Interviewer: The target is a STAS/SEC14 domain-containing protein from Flavobacteriaceae, with this sequence: MKILKLPYGKIFILEENIAEVIIDEGVVMDATMIDHYHEVLKSNLKAPFSLLVNKKHSYSYDFYAQKNLATIGEIVSMAVVAYNQVASMTTEILDKLPRKSAWNLKIFSDREEALKWIVHEQNKNKVTKS

The binder starts as: MSKKMMKKIFEALEEVFFSIGLSFIEVEQLLQTLLQNKDKVEKFWKKNGGKNADELYKFLKSLQ

Designer: All the structures are computed models, and the binding outcomes are predictions drawn from them, not measurements.

Interviewer: What happens with methionine in place of the binder's Phe24 and isoleucine in place of its Gln32?

Designer: The model finds this mutant less likely to bind. Phe24 originally lies against the target's Tyr61, Gln66, Thr90 and Leu94, and Gln32 against its Val86. The mutant cannot be placed reliably, so its contacts are unknown.

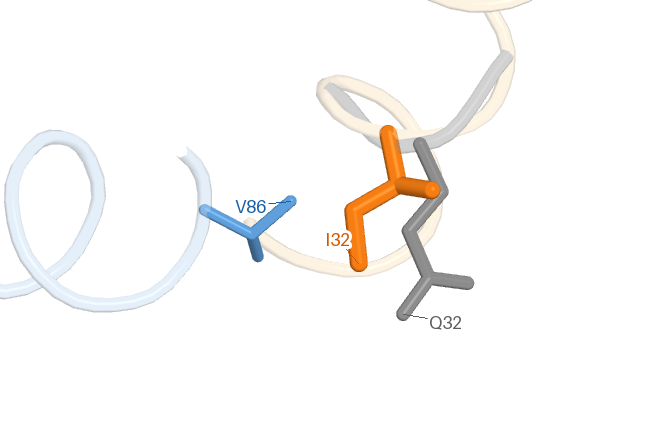
Isoleucine in place of Gln32, overlaid on the earlier pose near target Val86, with the old side chain gray, the new orange and the target blue. Dashes in these pictures mark polar contacts in a single prediction; the text follows the consensus of the predictions, so the two can differ.

Interviewer: And isoleucine in place of Phe18, with glutamine in place of Glu28?

Designer: Predicted binding becomes more likely, and both enter the working design. Ile18 keeps contact with target Lys96 but loses Leu97. Gln28 still touches target Thr90 and adds hydrogen bonds to Ser60 and the Tyr59 backbone. An amide can donate hydrogen bonds where a carboxylate cannot, which may help, though neither mutation is isolated.

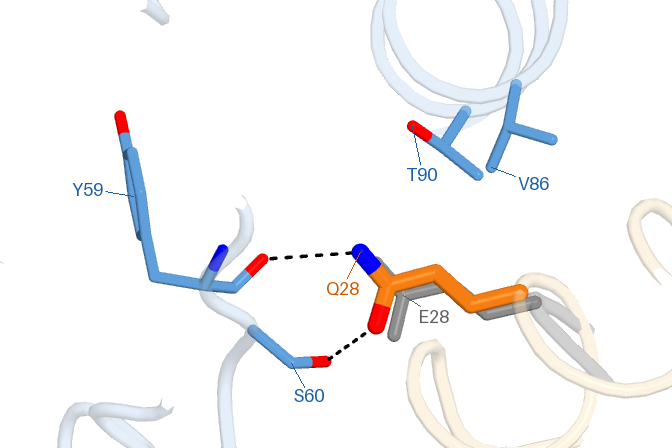
Glutamine in place of Glu28, with target Tyr59, Ser60 and Thr90.

Interviewer: What about valine in place of Phe10 and asparagine in place of Gln28?

Designer: That mutant is less likely to bind, by the model, and its placement is uncertain. Shorter side chains might fail to reach the target's Met89 and Ile93 from position 10, or its Ser60 from position 28.

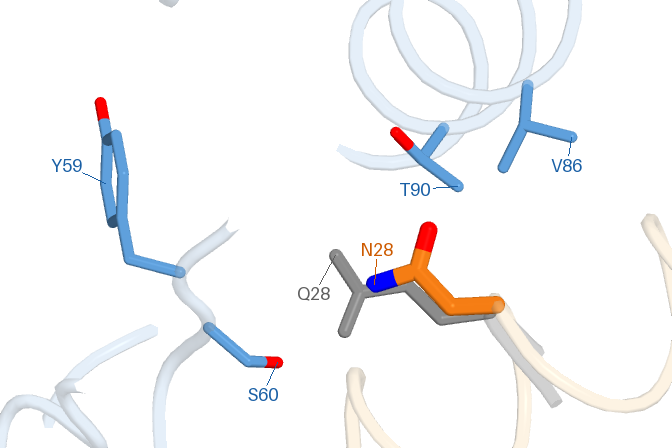
Asparagine in place of Gln28, with target Tyr59, Ser60 and Thr90.

Interviewer: Phenylalanine in place of Leu31, with valine in place of Lys38?

Designer: The predicted chance of binding falls. Phe31 adds target Ile93 to leucine's contacts with Met89 and Thr90, while Val38 loses lysine's glancing contact with target Gln85. These contacts don't clearly explain the decline.

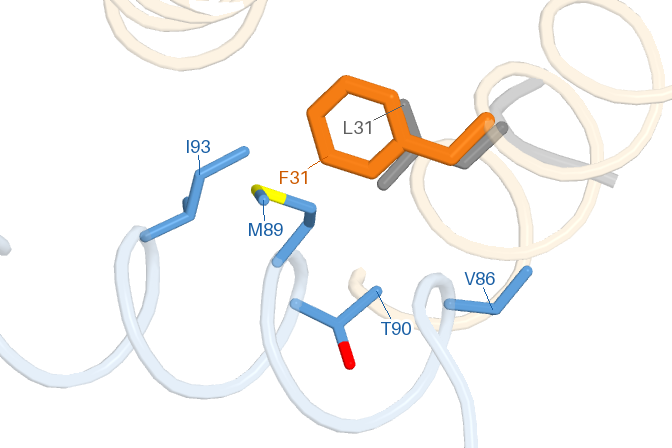
Phenylalanine in place of Leu31, with target Met89, Thr90 and Ile93.

Interviewer: How about methionine in place of Glu14 and leucine in place of Gln28?

Designer: Binding is far less likely in the model, which finds no dependable arrangement. Methionine cannot form Glu14's salt bridge to target Lys96, nor leucine Gln28's hydrogen bonds. Either mutation could be responsible.

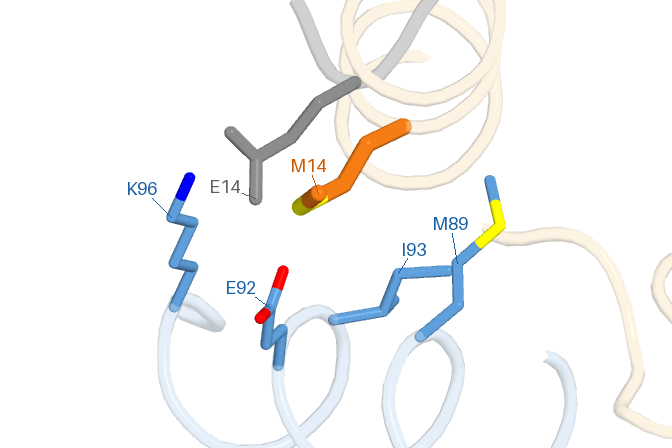
Methionine in place of Glu14, with target Glu92, Ile93 and Lys96.

Interviewer: Valine in place of Glu14, with aspartate in place of Leu31?

Designer: This mutant is also predicted to be far less likely to bind, and its contacts are unresolved. Leu31 rests against target Met89 and Thr90, where burying a charge is plausibly costly, though valine may contribute.

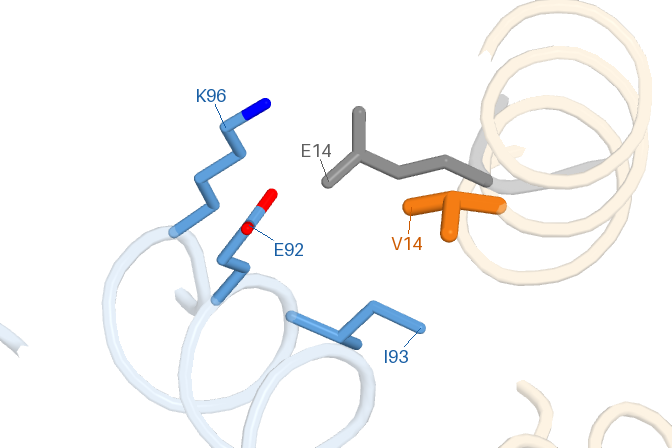
Valine in place of Glu14, overlaid on the earlier pose near target Glu92, Ile93 and Lys96.

Interviewer: And methionine in place of Ile18, with leucine in place of Gln32?

Designer: The model rates it less likely to bind. Ile18 meets target Lys96 and Gln32 meets target Val86, but without a trustworthy mutant complex, the cause stays open.

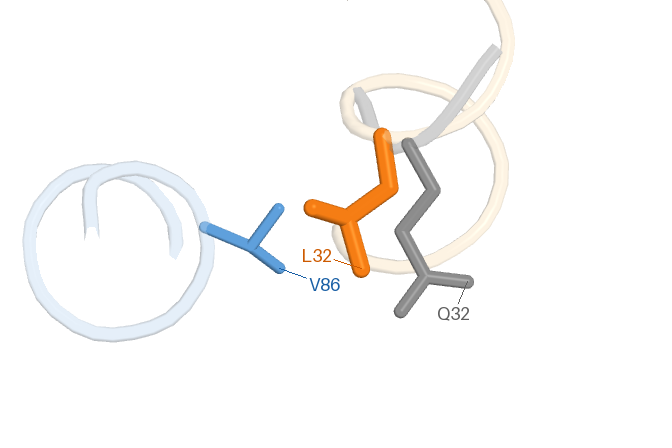
Leucine in place of Gln32, overlaid on the earlier pose near target Val86.

Interviewer: What follows from tyrosine in place of Gln28 and serine in place of Lys38?

Designer: Modelled binding becomes far less likely, with no settled placement. Since Lys38 only grazes the target, I suspect the bulky ring fits poorly where glutamine makes its hydrogen bonds.

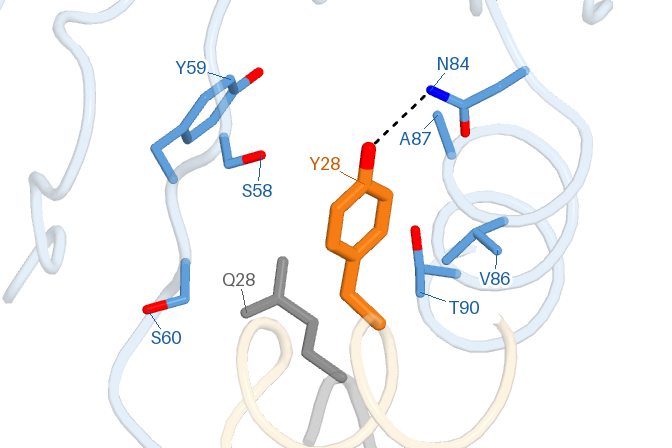
Tyrosine in place of Gln28, with target Tyr59, Ser60, Val86 and Thr90.

Interviewer: How about isoleucine in place of Phe10, with glutamate in place of Lys38?

Designer: By the model, this mutant is less likely to bind, and how it sits on the target is unclear. Phe10 lies against target Met89, Glu92 and Ile93, a patch the smaller isoleucine may cover less well. Reversing the charge at position 38, which brushes target Gln85, could also contribute.

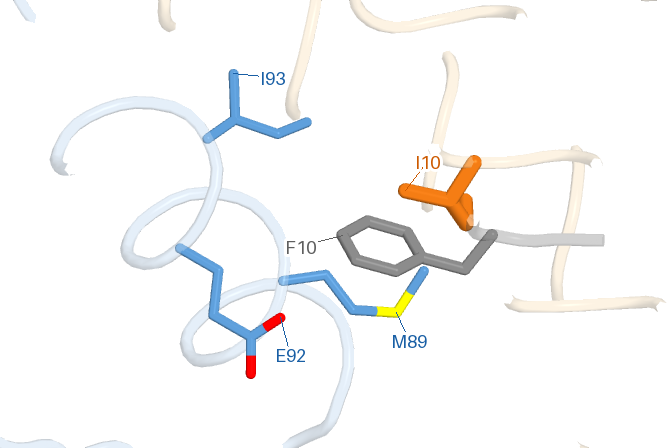
Isoleucine in place of Phe10, with target Met89, Glu92 and Ile93.

Interviewer: What does histidine in place of Phe24 do?

Designer: It makes the binder far more likely to bind, by the model, and joins the working design. Phe24 touches target Gln66 and Leu94. His24 keeps the Leu94 contact and its own backbone's hydrogen bond to Gln66, nestles against target Ser60, Tyr61 and Thr90, and hydrogen-bonds to Thr90 and the Tyr61 backbone. The binder's Ile25 also gains a backbone-to-backbone hydrogen bond with Tyr61. This partly polar site apparently prefers a smaller ring that can hydrogen-bond.

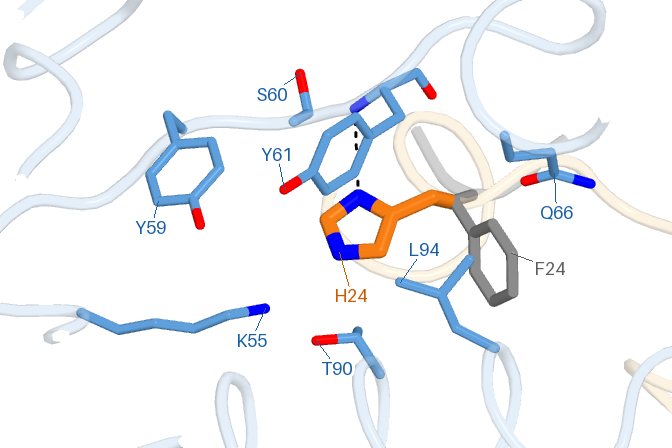
Histidine in place of Phe24, with target Ser60, Tyr61, Gln66, Thr90 and Leu94.

Interviewer: And leucine in place of Val27?

Designer: Binding is predicted to be less likely. Leucine keeps valine's contact with target Ile93 and adds Thr90, but His24 loses its hydrogen bond to that threonine, and Ile18 leaves target Lys96. Despite new contacts elsewhere, the extra bulk may shift the fit unfavorably.

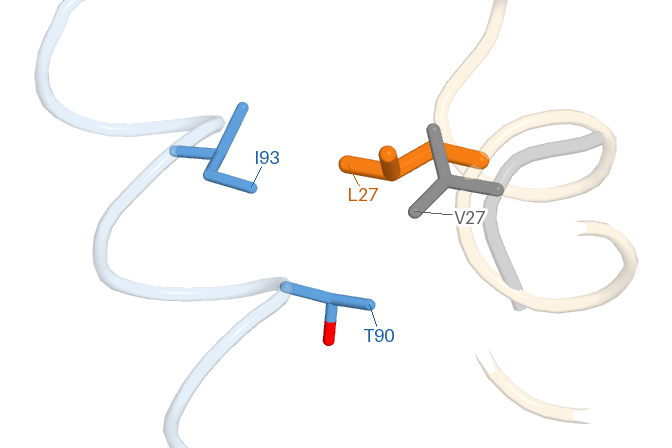
Leucine in place of Val27, with target Thr90 and Ile93.

Interviewer: Isoleucine in place of Leu31?

Designer: The computed likelihood of binding drops. Both residues touch target Val86 and Met89, but isoleucine also reaches Thr90, while His24 loses contact with that threonine. Branching nearer the backbone may suit this helical position less well.

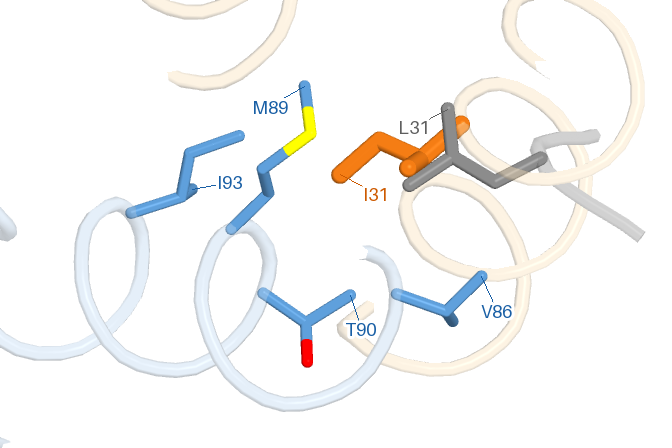
Isoleucine in place of Leu31, with target Val86, Met89 and Thr90.

Interviewer: What about asparagine in place of Lys58?

Designer: The model finds it about as likely to bind, so the working design stays. This position in the binder's third helix makes no lasting target contact with either side chain.

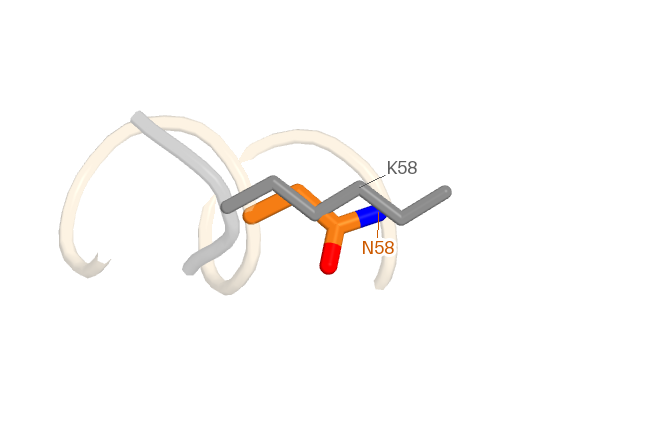
Asparagine in place of Lys58, with no target residue nearby.

Interviewer: Leucine in place of Val27, now with glutamate in place of Asp54?

Designer: The pair is less likely to bind, by the model. Position 54 stays off the interface, and the contacts shift just as with Leu27 alone, which points to the leucine.

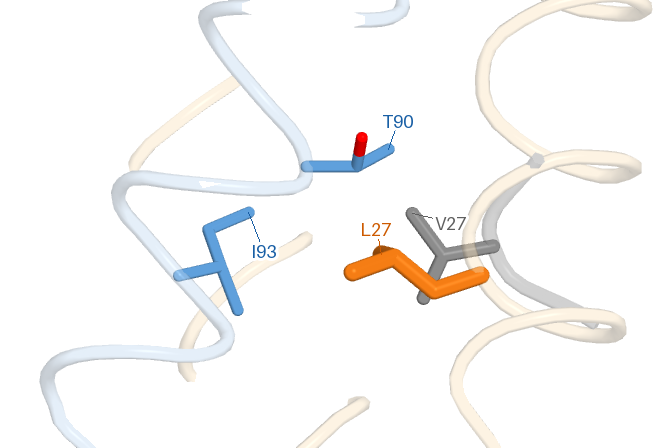
Leucine in place of Val27, beside target Thr90 and Ile93.

Interviewer: And alanine in place of Glu14, with asparagine in place of Lys58?

Designer: The model makes this mutant more likely to bind, and both mutations carry forward. Asn58 alone changes little, so alanine probably accounts for it. Ala14 keeps target Ile93, giving up Met89 and the Lys96 salt bridge, but removes a negative charge beside target Glu92. Phe10 gains target Glu92 and Ile93, although His24 loses target Thr90. Relieving repulsion with a small residue may outweigh the losses; the earlier methionine and valine are larger and come with other mutations alongside.

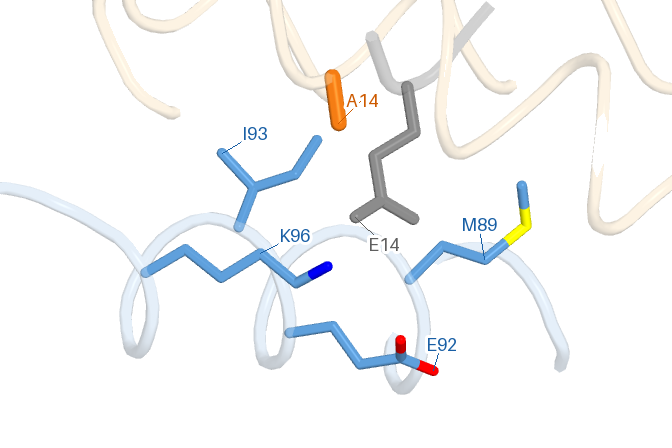
Alanine in place of Glu14, with target Glu92, Ile93 and Lys96.

Interviewer: How about glutamate in place of Phe10 and phenylalanine in place of His24?

Designer: Predicted binding is far less likely. Glu10 keeps the same neighbors but brings a like charge near target Glu92, while binder positions 24 and 25 lose their hydrogen bonds to target Tyr61. Both changes plausibly hurt.

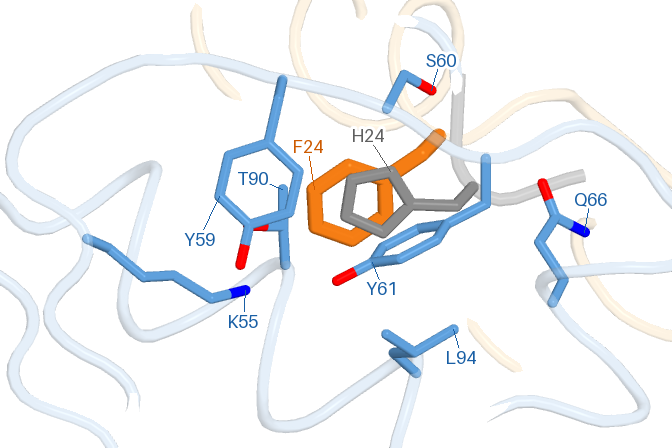
Phenylalanine in place of His24, with target Ser60, Tyr61 and Thr90.

Interviewer: Phenylalanine in place of both Met6 and His24?

Designer: That is less likely to bind, the model says. Phe6 rests on target Met89, which methionine only brushes. Phe24 touches target Thr90 and Leu94, but the hydrogen bonds to Tyr61 and Gln66 disappear, which may matter more.

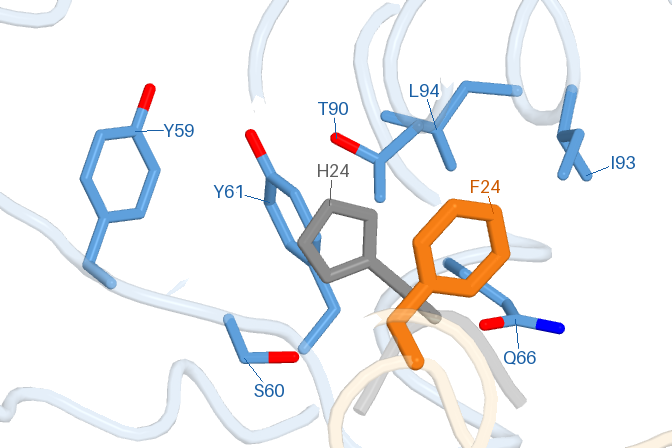
Phenylalanine in place of His24, with target Tyr61, Gln66, Thr90 and Leu94.

Interviewer: And phenylalanine in place of His24, with threonine in place of Gly50?

Designer: It comes out far less likely to bind in the model. The hydrogen bonds to target Tyr61 vanish again. Position 50 has no stable target contact either way, though replacing a flexible glycine could strain its loop.

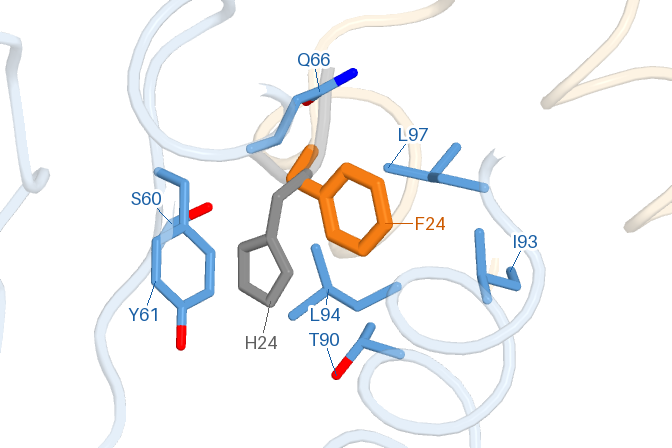
Phenylalanine in place of His24, with target Tyr61, Gln66 and Leu94.

Interviewer: Which design comes out best?

Designer: The one carrying Ala14, Ile18, His24, Gln28 and Asn58. Its interface is confidently modelled, and it is predicted to be far more likely to bind than the start: MSKKMMKKIFEALAEVFISIGLSHIEVQQLLQTLLQNKDKVEKFWKKNGGKNADELYNFLKSLQ

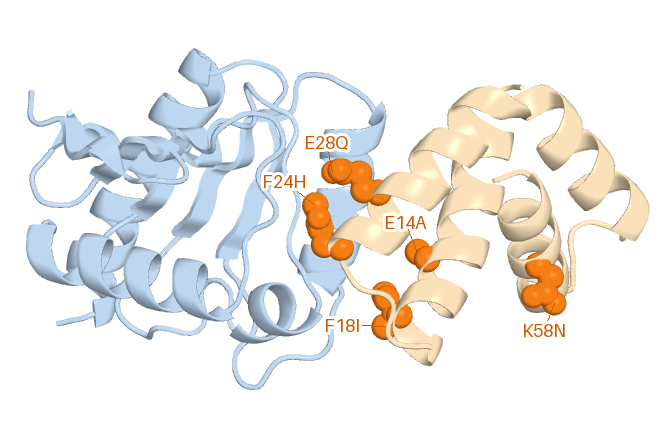
The final complex, with the target pale blue, the binder pale orange and the changed side chains as orange spheres.

Interviewer: What does this target want from a binder?

Designer: The predictions favor histidine at binder position 24, which hydrogen-bonds to the target's Tyr61 backbone, as does the backbone of Ile25. They favor glutamine at 28, though in the final model it simply rests against target Thr90.

Along the target's helical surface, they favor mostly nonpolar side chains: Phe10 and Leu31 against target Met89, Phe17 and a small, uncharged Ala14 against target Ile93, and Ile18 against target Lys96 and Leu97. The binder's Gln32 and Leu35 cover target Val86 and Gln85.

They disfavor phenylalanine at 24, leucine at 27 and isoleucine at 31. Paired mutations also suggest avoiding negative charge near target Glu92 or at binder position 31, and smaller branched residues at 10.